The target is a YCII-related domain-containing protein from Acidobacteriota, possibly a single domain of it: MLKADGLSWYAARNYIFAPKKPLVMSGYIFGILVRGPKWTPEETVETKKIQEGHMANINRLAQAGKLVLAGPFENGGARRGVFIFKVATLAEAQALTDTDPAVIAGRLRIELHRWSVPEGMLK

The starting nanobody, numbered sequentially along its chain, is: QVQLQESGGGLVQPGGSLRLSCAASGSTVSTNEVGWYRQAPGKQREPVAISTPGGSTFYAEPVKGRFTISRDNAQNKVYLQMNSLKPEDTAVYYCWLADSRSGELSWGQGTQVTVSS

In silico complex, binder last:
């Protein structure tokens, strides 16, 4: 509870209601990897080939600085993992996801969102 | 600067065949992932085929078994052989090249394929 004197209330009020300095934000594209319409749980020769192409695509994009984070969720379910792209637009990120063999084969879809974080927090 | 020029489109009857060609300059087909997209009017782009430098190929389900991507590294070209064409294959077809060093995608102006009686 605030102190009864008026100075304590004014100090608390100014802390709560004073405008905070705007954060400098860095923009990314956040991708949620979800099961696509051709996803299957079974491991086959074909799904291994697609998985190998998927991993090669990730490595290529990461080495080029376009994909700054990628990782699977460790629990089961329809959501498979996360990509974080360092690119300017949703259209650019969409074009990069469409070069992924898992996407073309219908095993994955990637739901893309513009994503902002405080500058420096991610790198 | 990478430039891509698609050609070989046209009007074809259902069940027919077409071969699309994509000439690349400013980058090399042999070392980069290449592929094809298509886009029909009022629809989103859809991927069609991918060819990797290692020789692997991948196809979207609607075209699997009917389309074949290939590359001619010596002439720096990419091809799309389209067989058993259907009206739903009608679209503008774009070749793309993904530069393995910079991660940049390039594509051309496209070539129209129309499948109609």
């Amino acid at each position: 509870m605030l102190k009864a004197d008026g100075l304590s209330w004014y100090a608390a009020r100014n802390y709560i209601f004073a405008p905070k300095k705007p954060l400098v934000m860095s923009g990314y594209i956040f991708g949620i990897l979800v099961r696509g319409p051709k996803w299957t749980p079974e491991e086959t020769v074909e799904t291994k080939k697609i998985q190998e192409g998927h991993m090669a695509n990730i490595n290529r994009l990461a080495q080029a600085g376009k994909l700054v984070l990628a990782g699977p969720f460790e629990n089961g379910g329809a959501r498979r993992g996360v990509f974080i792209f360092k690119v300017a637009t949703l259209a650019e990120a969409q074009a990069l996801t469409d070069t992924d063999p898992a996407v073309i084969a219908g095993r994955l879809r990637i739901e893309l969102h513009r994503w902002s974080v405080p500058e420096g927090m991610l790198k | 600067q990478v430039q891509l020029q698609e050609s070989g489109g046209g009007l074809v009857q259902p069940g027919g065949s077409l071969r699309l060609s994509c000439a690349a300059s400013g980058s090399t087909v042999s070392t980069n992932e290449v592929g094809w997209y298509r886009q029909a009017p009022g629809k989103q782009r859809e991927p069609v085929a991918i060819s990797t430098p290692g020789g692997s190929t991948f196809y979207a389900e609607p075209v699997k078994g009917r389309f074949t991507i290939s590359r001619d590294n010596a002439q720096n070209k990419v091809y799309l052989q389209m067989n058993s064409l259907k009206p739903e294959d009608t679209a503008v077809y774009y070749c793309w090249l993904a530069d393995s060093r910079s991660g940049e995608l390039s594509w051309g102006q496209g070539t129209q394929v129309t499948v109609s009686s």

Every structure and every effect described here comes from computational prediction, not from measurement.

## Step 1: E33V

Does E33V, in the binder's CDR1, weaken binding? No, it is predicted to strengthen it. Glu33 forms a hydrogen bond with target Asn57 and a salt bridge with target Arg60. Valine gives up both but still rests against Arg60, while binder Ser100 loses its contact with that arginine. A compact nonpolar group may suit this spot because it avoids the cost of stripping water from a charge. The variant becomes the parent sequence, on which the next substitution is made.

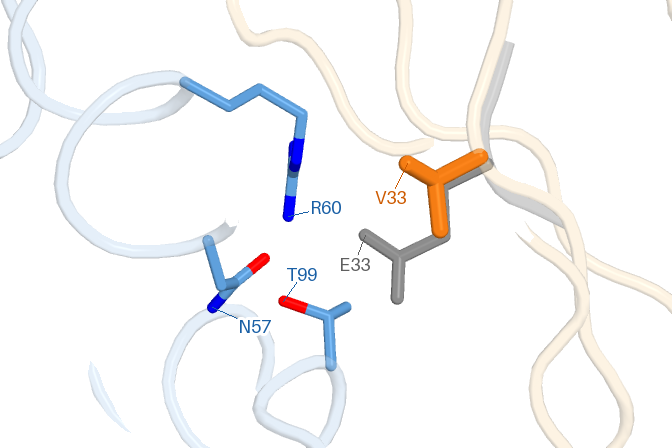
E33V beside target Asn57, Arg60 and Thr99, with the old side chain in gray, the new one in orange and target residues in blue. Each close-up shows one of several predicted models, with close polar atoms joined by dashes; only those that persist from model to model count as bonds in the text.

## Step 2: S102T

What does S102T in CDR3 do to predicted binding? Little. Serine and threonine both just graze target Ala64 and Lys66, so the hydroxyl is preserved and the added methyl finds no new partner. The parent sequence keeps Ser102.

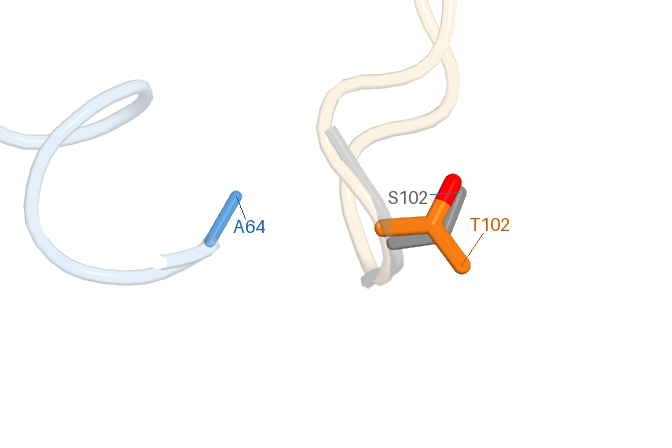
S102T near target Ala64.

## Step 3: E104D

Briefly, what does E104D mean for binding? A predicted improvement. Aspartate retains this CDR3 position's salt bridge to target Lys66, although it lies near the like charge of target Glu92. Next door, binder Leu105 gains a contact with target Leu96. The shorter side chain may let the loop settle more snugly while holding the same charge pair. Asp104 joins Val33 in the parent sequence.

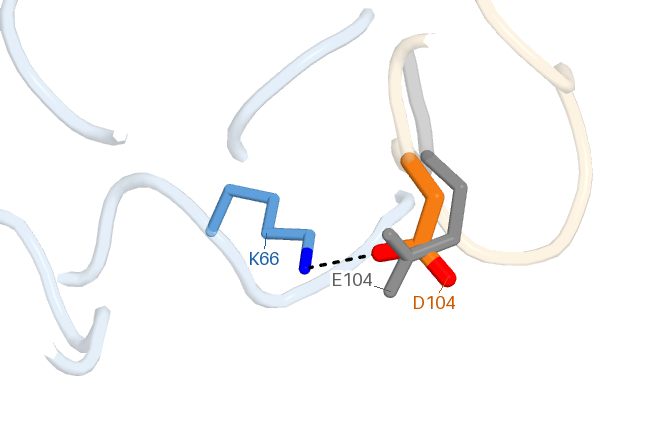
E104D with target Lys66.

## Step 4: Y59G

Is Y59G in CDR2 expected to weaken binding? Yes, it is. Tyrosine and glycine alike have only a glancing contact with target Ile104 and Ala105, so the contacts do not explain the loss. Perhaps the ring supports the binder's local structure, which flexible glycine would loosen. Tyr59 stays.

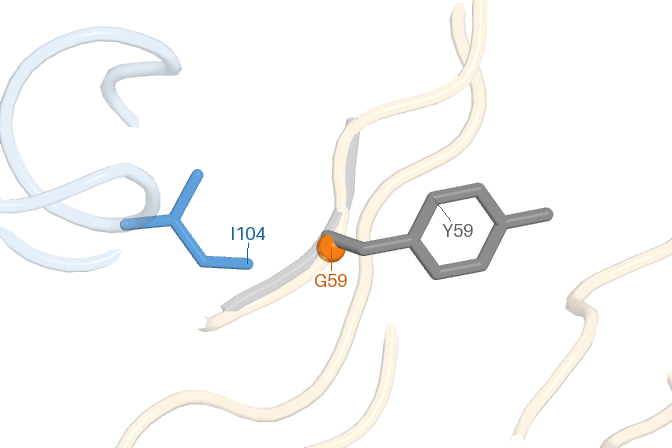
Y59G near target Ile104.

## Step 5: V33I

What is the predicted effect of V33I on binding? Strongly negative. Isoleucine lies against target Arg60 just as valine does, and no lost contact accounts for the drop. Since the longer but flexible glutamate also does less well than valine, one reading is that the site prefers a small side chain and has little room for extra branched bulk. Val33 remains.

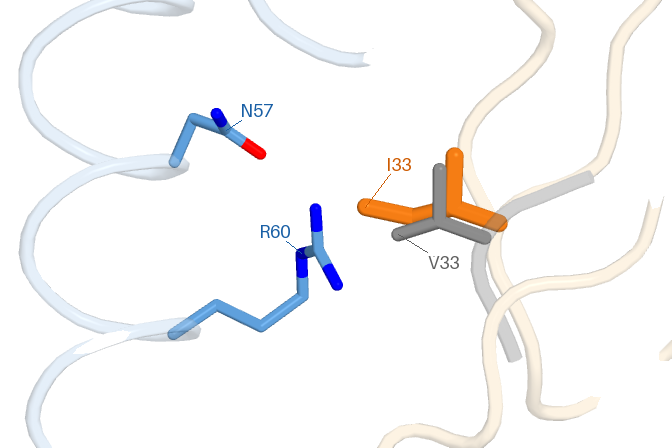
V33I beside target Asn57 and Arg60.

## Step 6: L105F

In short, how does binding fare with L105F? It is predicted to suffer badly. Leu105 in CDR3 nestles against target Ala95, Leu96 and Thr99, all in a helical stretch. With phenylalanine, the binder cannot be placed reliably on the target, so the new contacts are unknown. Both residues are hydrophobic, which suggests that shape matters and a flat, rigid ring fits poorly. The substitution is dropped.

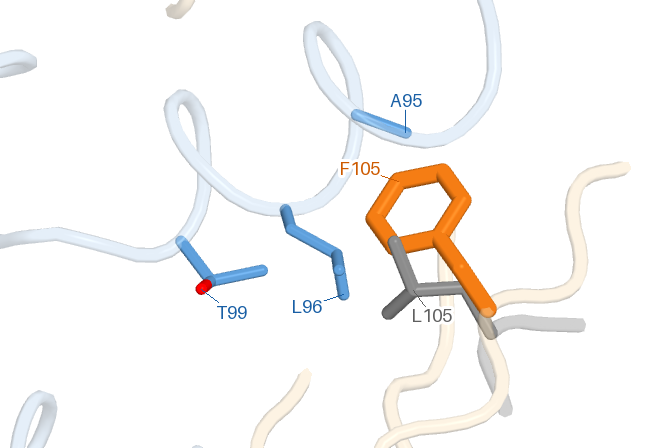
L105F with target Ala95, Leu96 and Thr99.

## Step 7: S100L

Does S100L weaken binding? No, modelled binding looks unaffected. In the parent sequence, Ser100 of CDR3 only brushes target Ala64, and leucine does no more. A larger hydrophobic group generally helps only when it has a surface to cover, and it seems to find none here. Ser100 is retained.

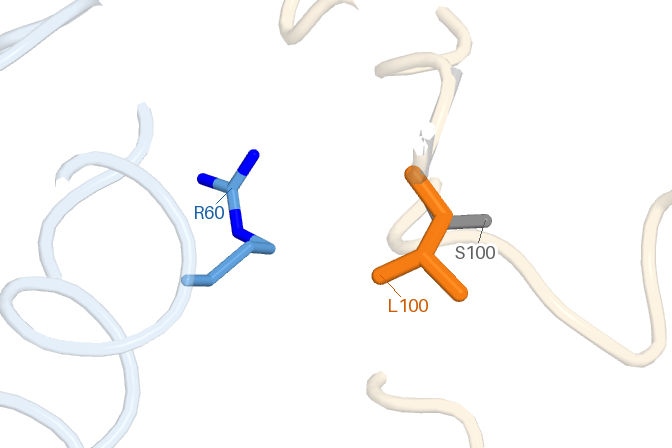
S100L near target Arg60.

## Step 8: D104Y

Which way does D104Y move predicted binding? Sharply down. Binder Asp104 pairs with target Lys66, and once tyrosine replaces it, no dependable arrangement of the complex emerges. Removing the charge should ease any repulsion from target Glu92, but it also sacrifices the salt bridge and adds a bulky ring. With aspartate also ahead of glutamate, the position appears to favor a short acid. Asp104 stays.

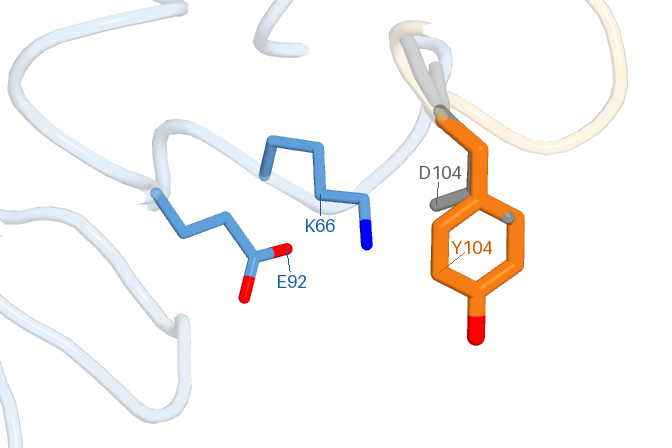
D104Y with target Lys66 and Glu92.

## Step 9: S102V

And S102V, in brief? It greatly impairs computed binding. Binder Ser102 skims target Ala64 and Lys66, whereas valine holds no consistent contact with the target. Binder Asp104 also ceases to sit near target Glu92, hinting that the loop shifts. Threonine is tolerated and has nearly valine's shape, so the missing hydroxyl is a likelier cause than branching. The parent sequence is unchanged.

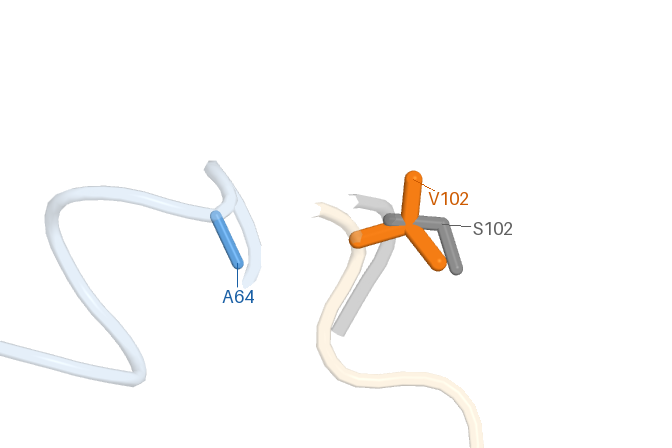
S102V near target Ala64.

## Step 10: F58K

Does F58K in CDR2 loosen binding? Yes, severely, according to the prediction. The ring of Phe58 lies across target Lys49, Ile50, Gly53 and Pro101, linking two helical segments. The lysine variant yields no trustworthy placement on the target. It plausibly suffers both from losing a broad nonpolar face and from bringing a positive charge toward target Lys49. Phe58 is kept.

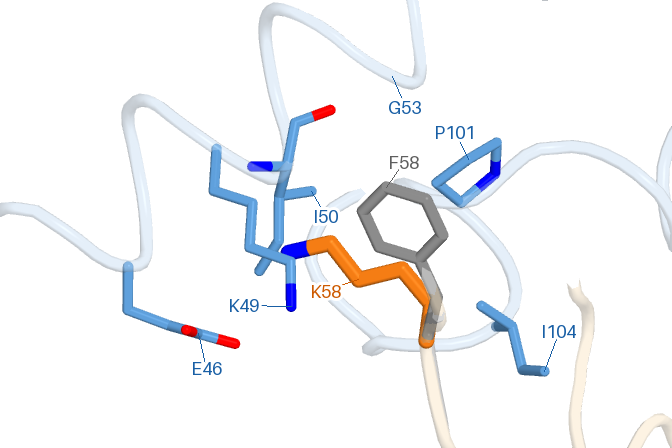
F58K, with the variant laid onto the earlier design's pose, among target Glu46, Lys49, Ile50, Gly53, Pro101 and Ile104.

## Step 11: Y59K

What effect is Y59K expected to have on binding? A very negative one. Lysine stays at the fringe of target Ile104 and Ala105, as tyrosine does, so again the contacts offer no explanation. Glycine and lysine both lack the aromatic ring, which fits the idea that it helps hold this part of the binder in shape. Tyr59 remains.

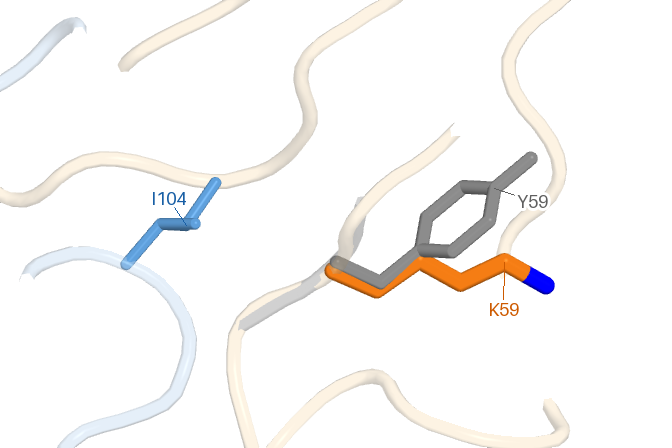
Y59K near target Ile104.

## Step 12: A98L

Briefly, what does A98L do for binding? It improves it, in the prediction. Ala98 in CDR3 scarcely reaches target Arg60, while the longer leucine settles against target Leu61. Binder Leu105 loses its contact with target Leu96, but burying nonpolar surface between binder Leu98 and target Leu61 probably more than repays that. Leu98 enters the parent sequence alongside Val33 and Asp104.

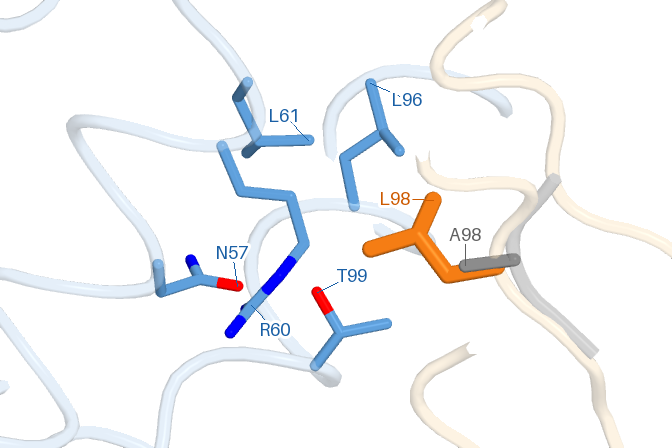
A98L among target Asn57, Arg60, Leu61, Leu96 and Thr99.

## Step 13: I50Y

Does I50Y in the binder's CDR2 weaken binding? Yes, the predicted loss is large. Isoleucine sits against target Thr99, Pro101 and Ile104. Tyrosine keeps those partners and adds a hydrogen bond to target Arg60, but the binder's framework Pro47 loses contact with target Asp98. The larger ring may wedge the neighboring surfaces apart, at a cost the hydrogen bond cannot cover. The binder keeps Ile50.

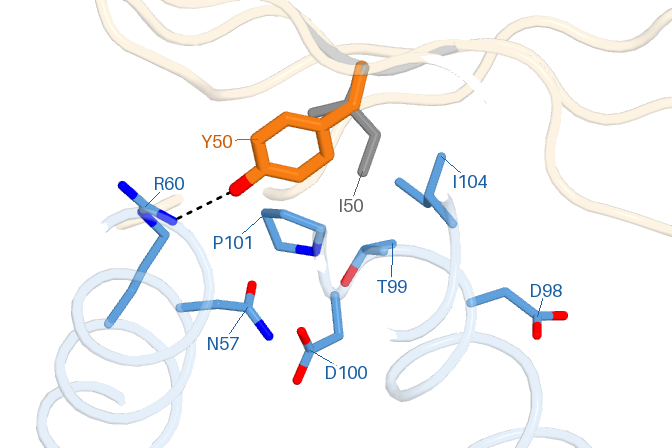
I50Y among target Asn57, Arg60, Asp98, Thr99, Asp100, Pro101 and Ile104.

## Step 14: W96D

How would you sum up the effect of W96D on modelled binding? Heavily negative. Trp96 in CDR3 presses on target Thr99, whereas aspartate finds no lasting partner on the target, and binder Ile50 loses its hold on Thr99 too.

Other contacts appear: binder Tyr37 hydrogen-bonds to the backbone of target Asp98, binder Leu98 meets target Thr99, and binder Leu105 regains target Leu96. This rearrangement apparently cannot make up for replacing a large aromatic surface with a small charged group. Trp96 stays.

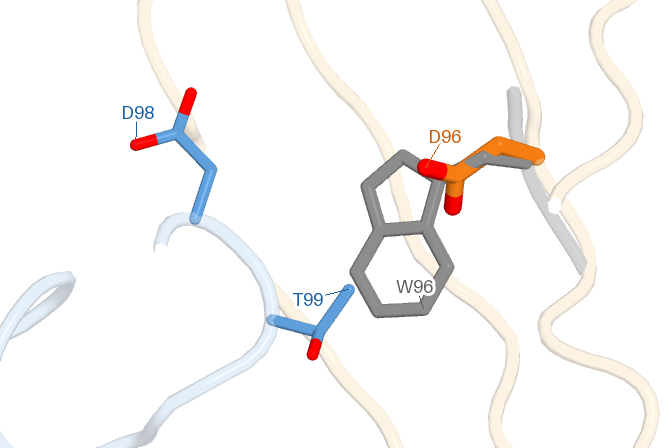
W96D beside target Asp98 and Thr99.

## Step 15: S102T with Leu98

And S102T, now that the parent sequence carries Leu98? No appreciable effect on binding is predicted. Either side chain makes only light contact with target Ala64 and Lys66. A nearby substitution can alter what a loop tolerates, but here keeping the hydroxyl again seems sufficient. Ser102 is left in place.

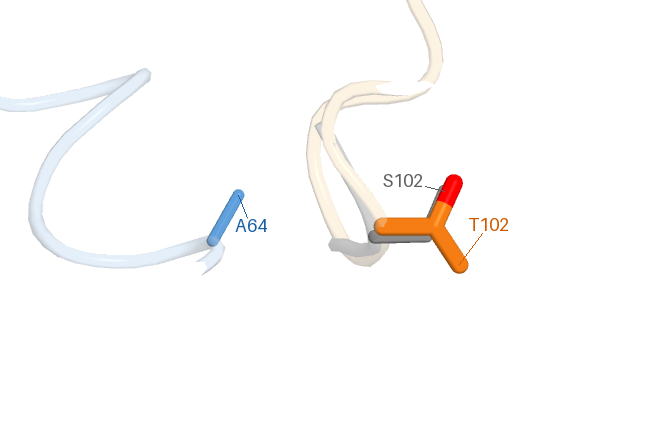
S102T beside target Ala64.

## Step 16: R101E

Does R101E in CDR3 weaken binding? No, predicted binding is about the same. Arginine and glutamate each have only marginal contact with target Ala64. When a full charge reversal matters so little, the side chain probably faces mostly solvent. The parent sequence retains Arg101.

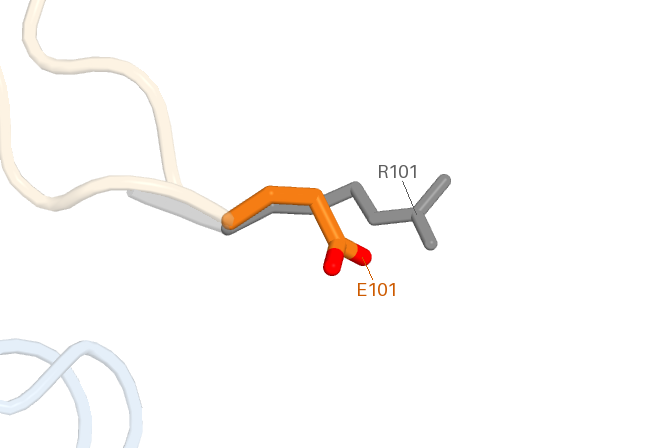
R101E, with no target residue close enough to be drawn.

## Step 17: F58P

What is the computed effect of F58P on binding? Strongly unfavorable. Binder Phe58 covers target Lys49, Ile50 and Pro101. Proline keeps Pro101 but trades the others for target Ile104 and Ala105, and the backbone hydrogen bond between binder Thr57 and target Lys49 disappears. Binder Leu98 picks up target Thr99 and binder Ser100 picks up target Arg60, without rescuing the design.

Proline restricts the backbone and lacks the ring's reach. Taken with the lysine result, this suggests that the phenyl ring anchors CDR2 to the helix bearing target Lys49. Phe58 remains.

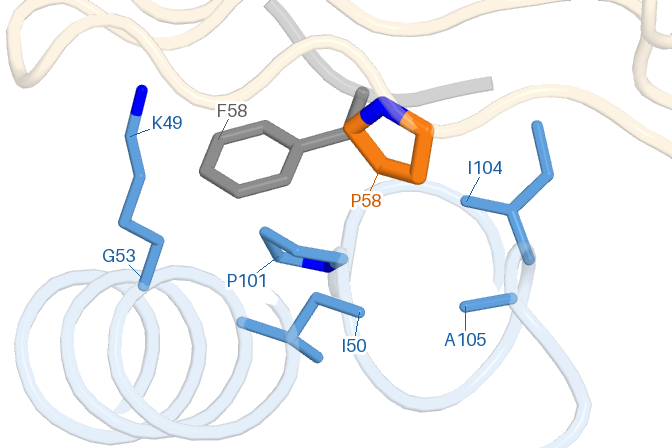
F58P among target Lys49, Ile50, Gly53, Pro101, Ile104 and Ala105.

## Step 18: R101F

In brief, what comes of R101F? Essentially no change in expected binding. Phenylalanine, like arginine, only grazes target Ala64. Positive, negative and aromatic side chains all perform similarly, so this binder position seems to contribute little to the interface. The substitution is not carried forward.

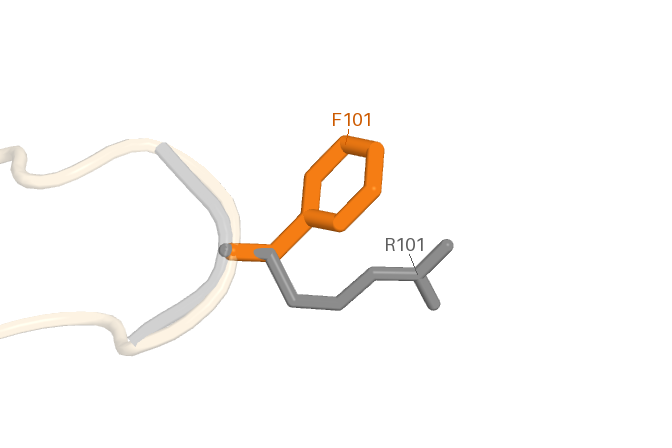
R101F, with no target residue near enough to appear.

## Step 19: Y59F

Does Y59F weaken binding? No, it looks unaffected in the prediction. Phenylalanine keeps tyrosine's faint contact with target Ile104 and Ala105. Losing only the hydroxyl is tolerated, while glycine and lysine are not, which points to the ring as the useful part, perhaps as a support within the binder. The parent sequence keeps Tyr59.

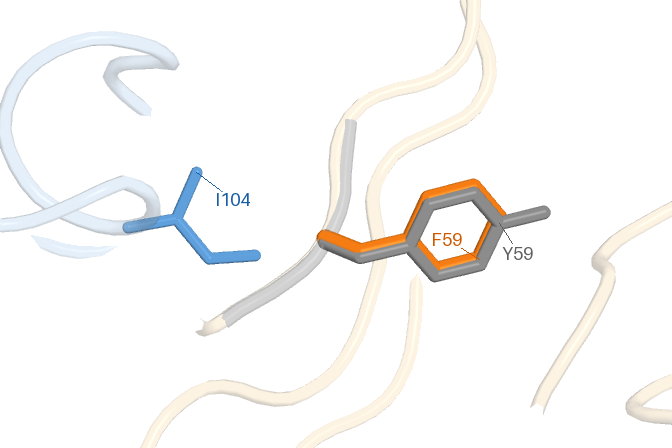
Y59F near target Ile104.

## The resulting design

The best design overall carries E33V, E104D and A98L. It is predicted to bind far better than the starting nanobody, and its interface is modelled with confidence.

Its sequence is: QVQLQESGGGLVQPGGSLRLSCAASGSTVSTNVVGWYRQAPGKQREPVAISTPGGSTFYAEPVKGRFTISRDNAQNKVYLQMNSLKPEDTAVYYCWLLDSRSGDLSWGQGTQVTVSS

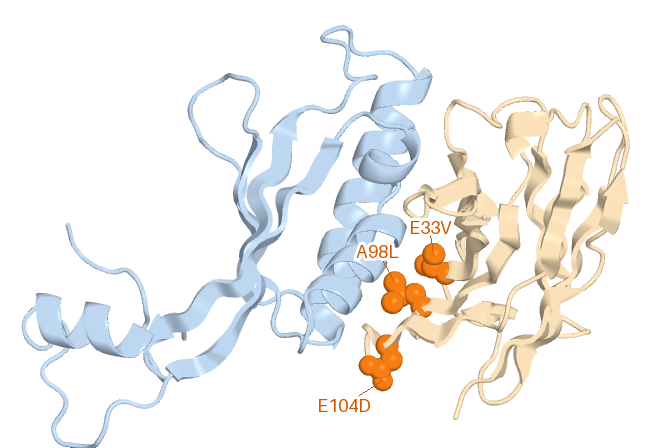
The whole final complex, with the target in pale blue, the binder in pale orange and the side chains that differ from the start as orange spheres.

## What does this target want from a binder?

The predictions favor nonpolar side chains of closely matched size against the target's helices. In CDR1, that means compact Val33 against target Arg60. In CDR2, it means Ile50 on target Thr99, Pro101 and Ile104, and aromatic Phe58 across target Lys49, Ile50 and Pro101. In CDR3, it means Trp96 on target Thr99, Leu98 on target Leu61, and Leu105 on target Ala95 and Thr99.

They also favor a short acid at binder position 104 to pair with target Lys66. An aromatic ring at binder position 59 and a small hydroxyl-bearing residue at 102 appear to matter despite slight contact, whereas 100 and 101 accept the substitutions tried.

Other modelled contacts remain untested by substitution. Binder Arg45 and Lys64 form salt bridges with target Asp98 and Glu46, respectively. Binder Pro47 rests on target Asp98 and Ile104, binder Glu61 lies against target Lys38, and binder Thr57 makes a backbone hydrogen bond with target Lys49.

On the binder, the predictions argue against extra bulk at 33, 50, 104 and 105, against removing the rings at 58, 59 and 96, and against losing the hydroxyl at 102.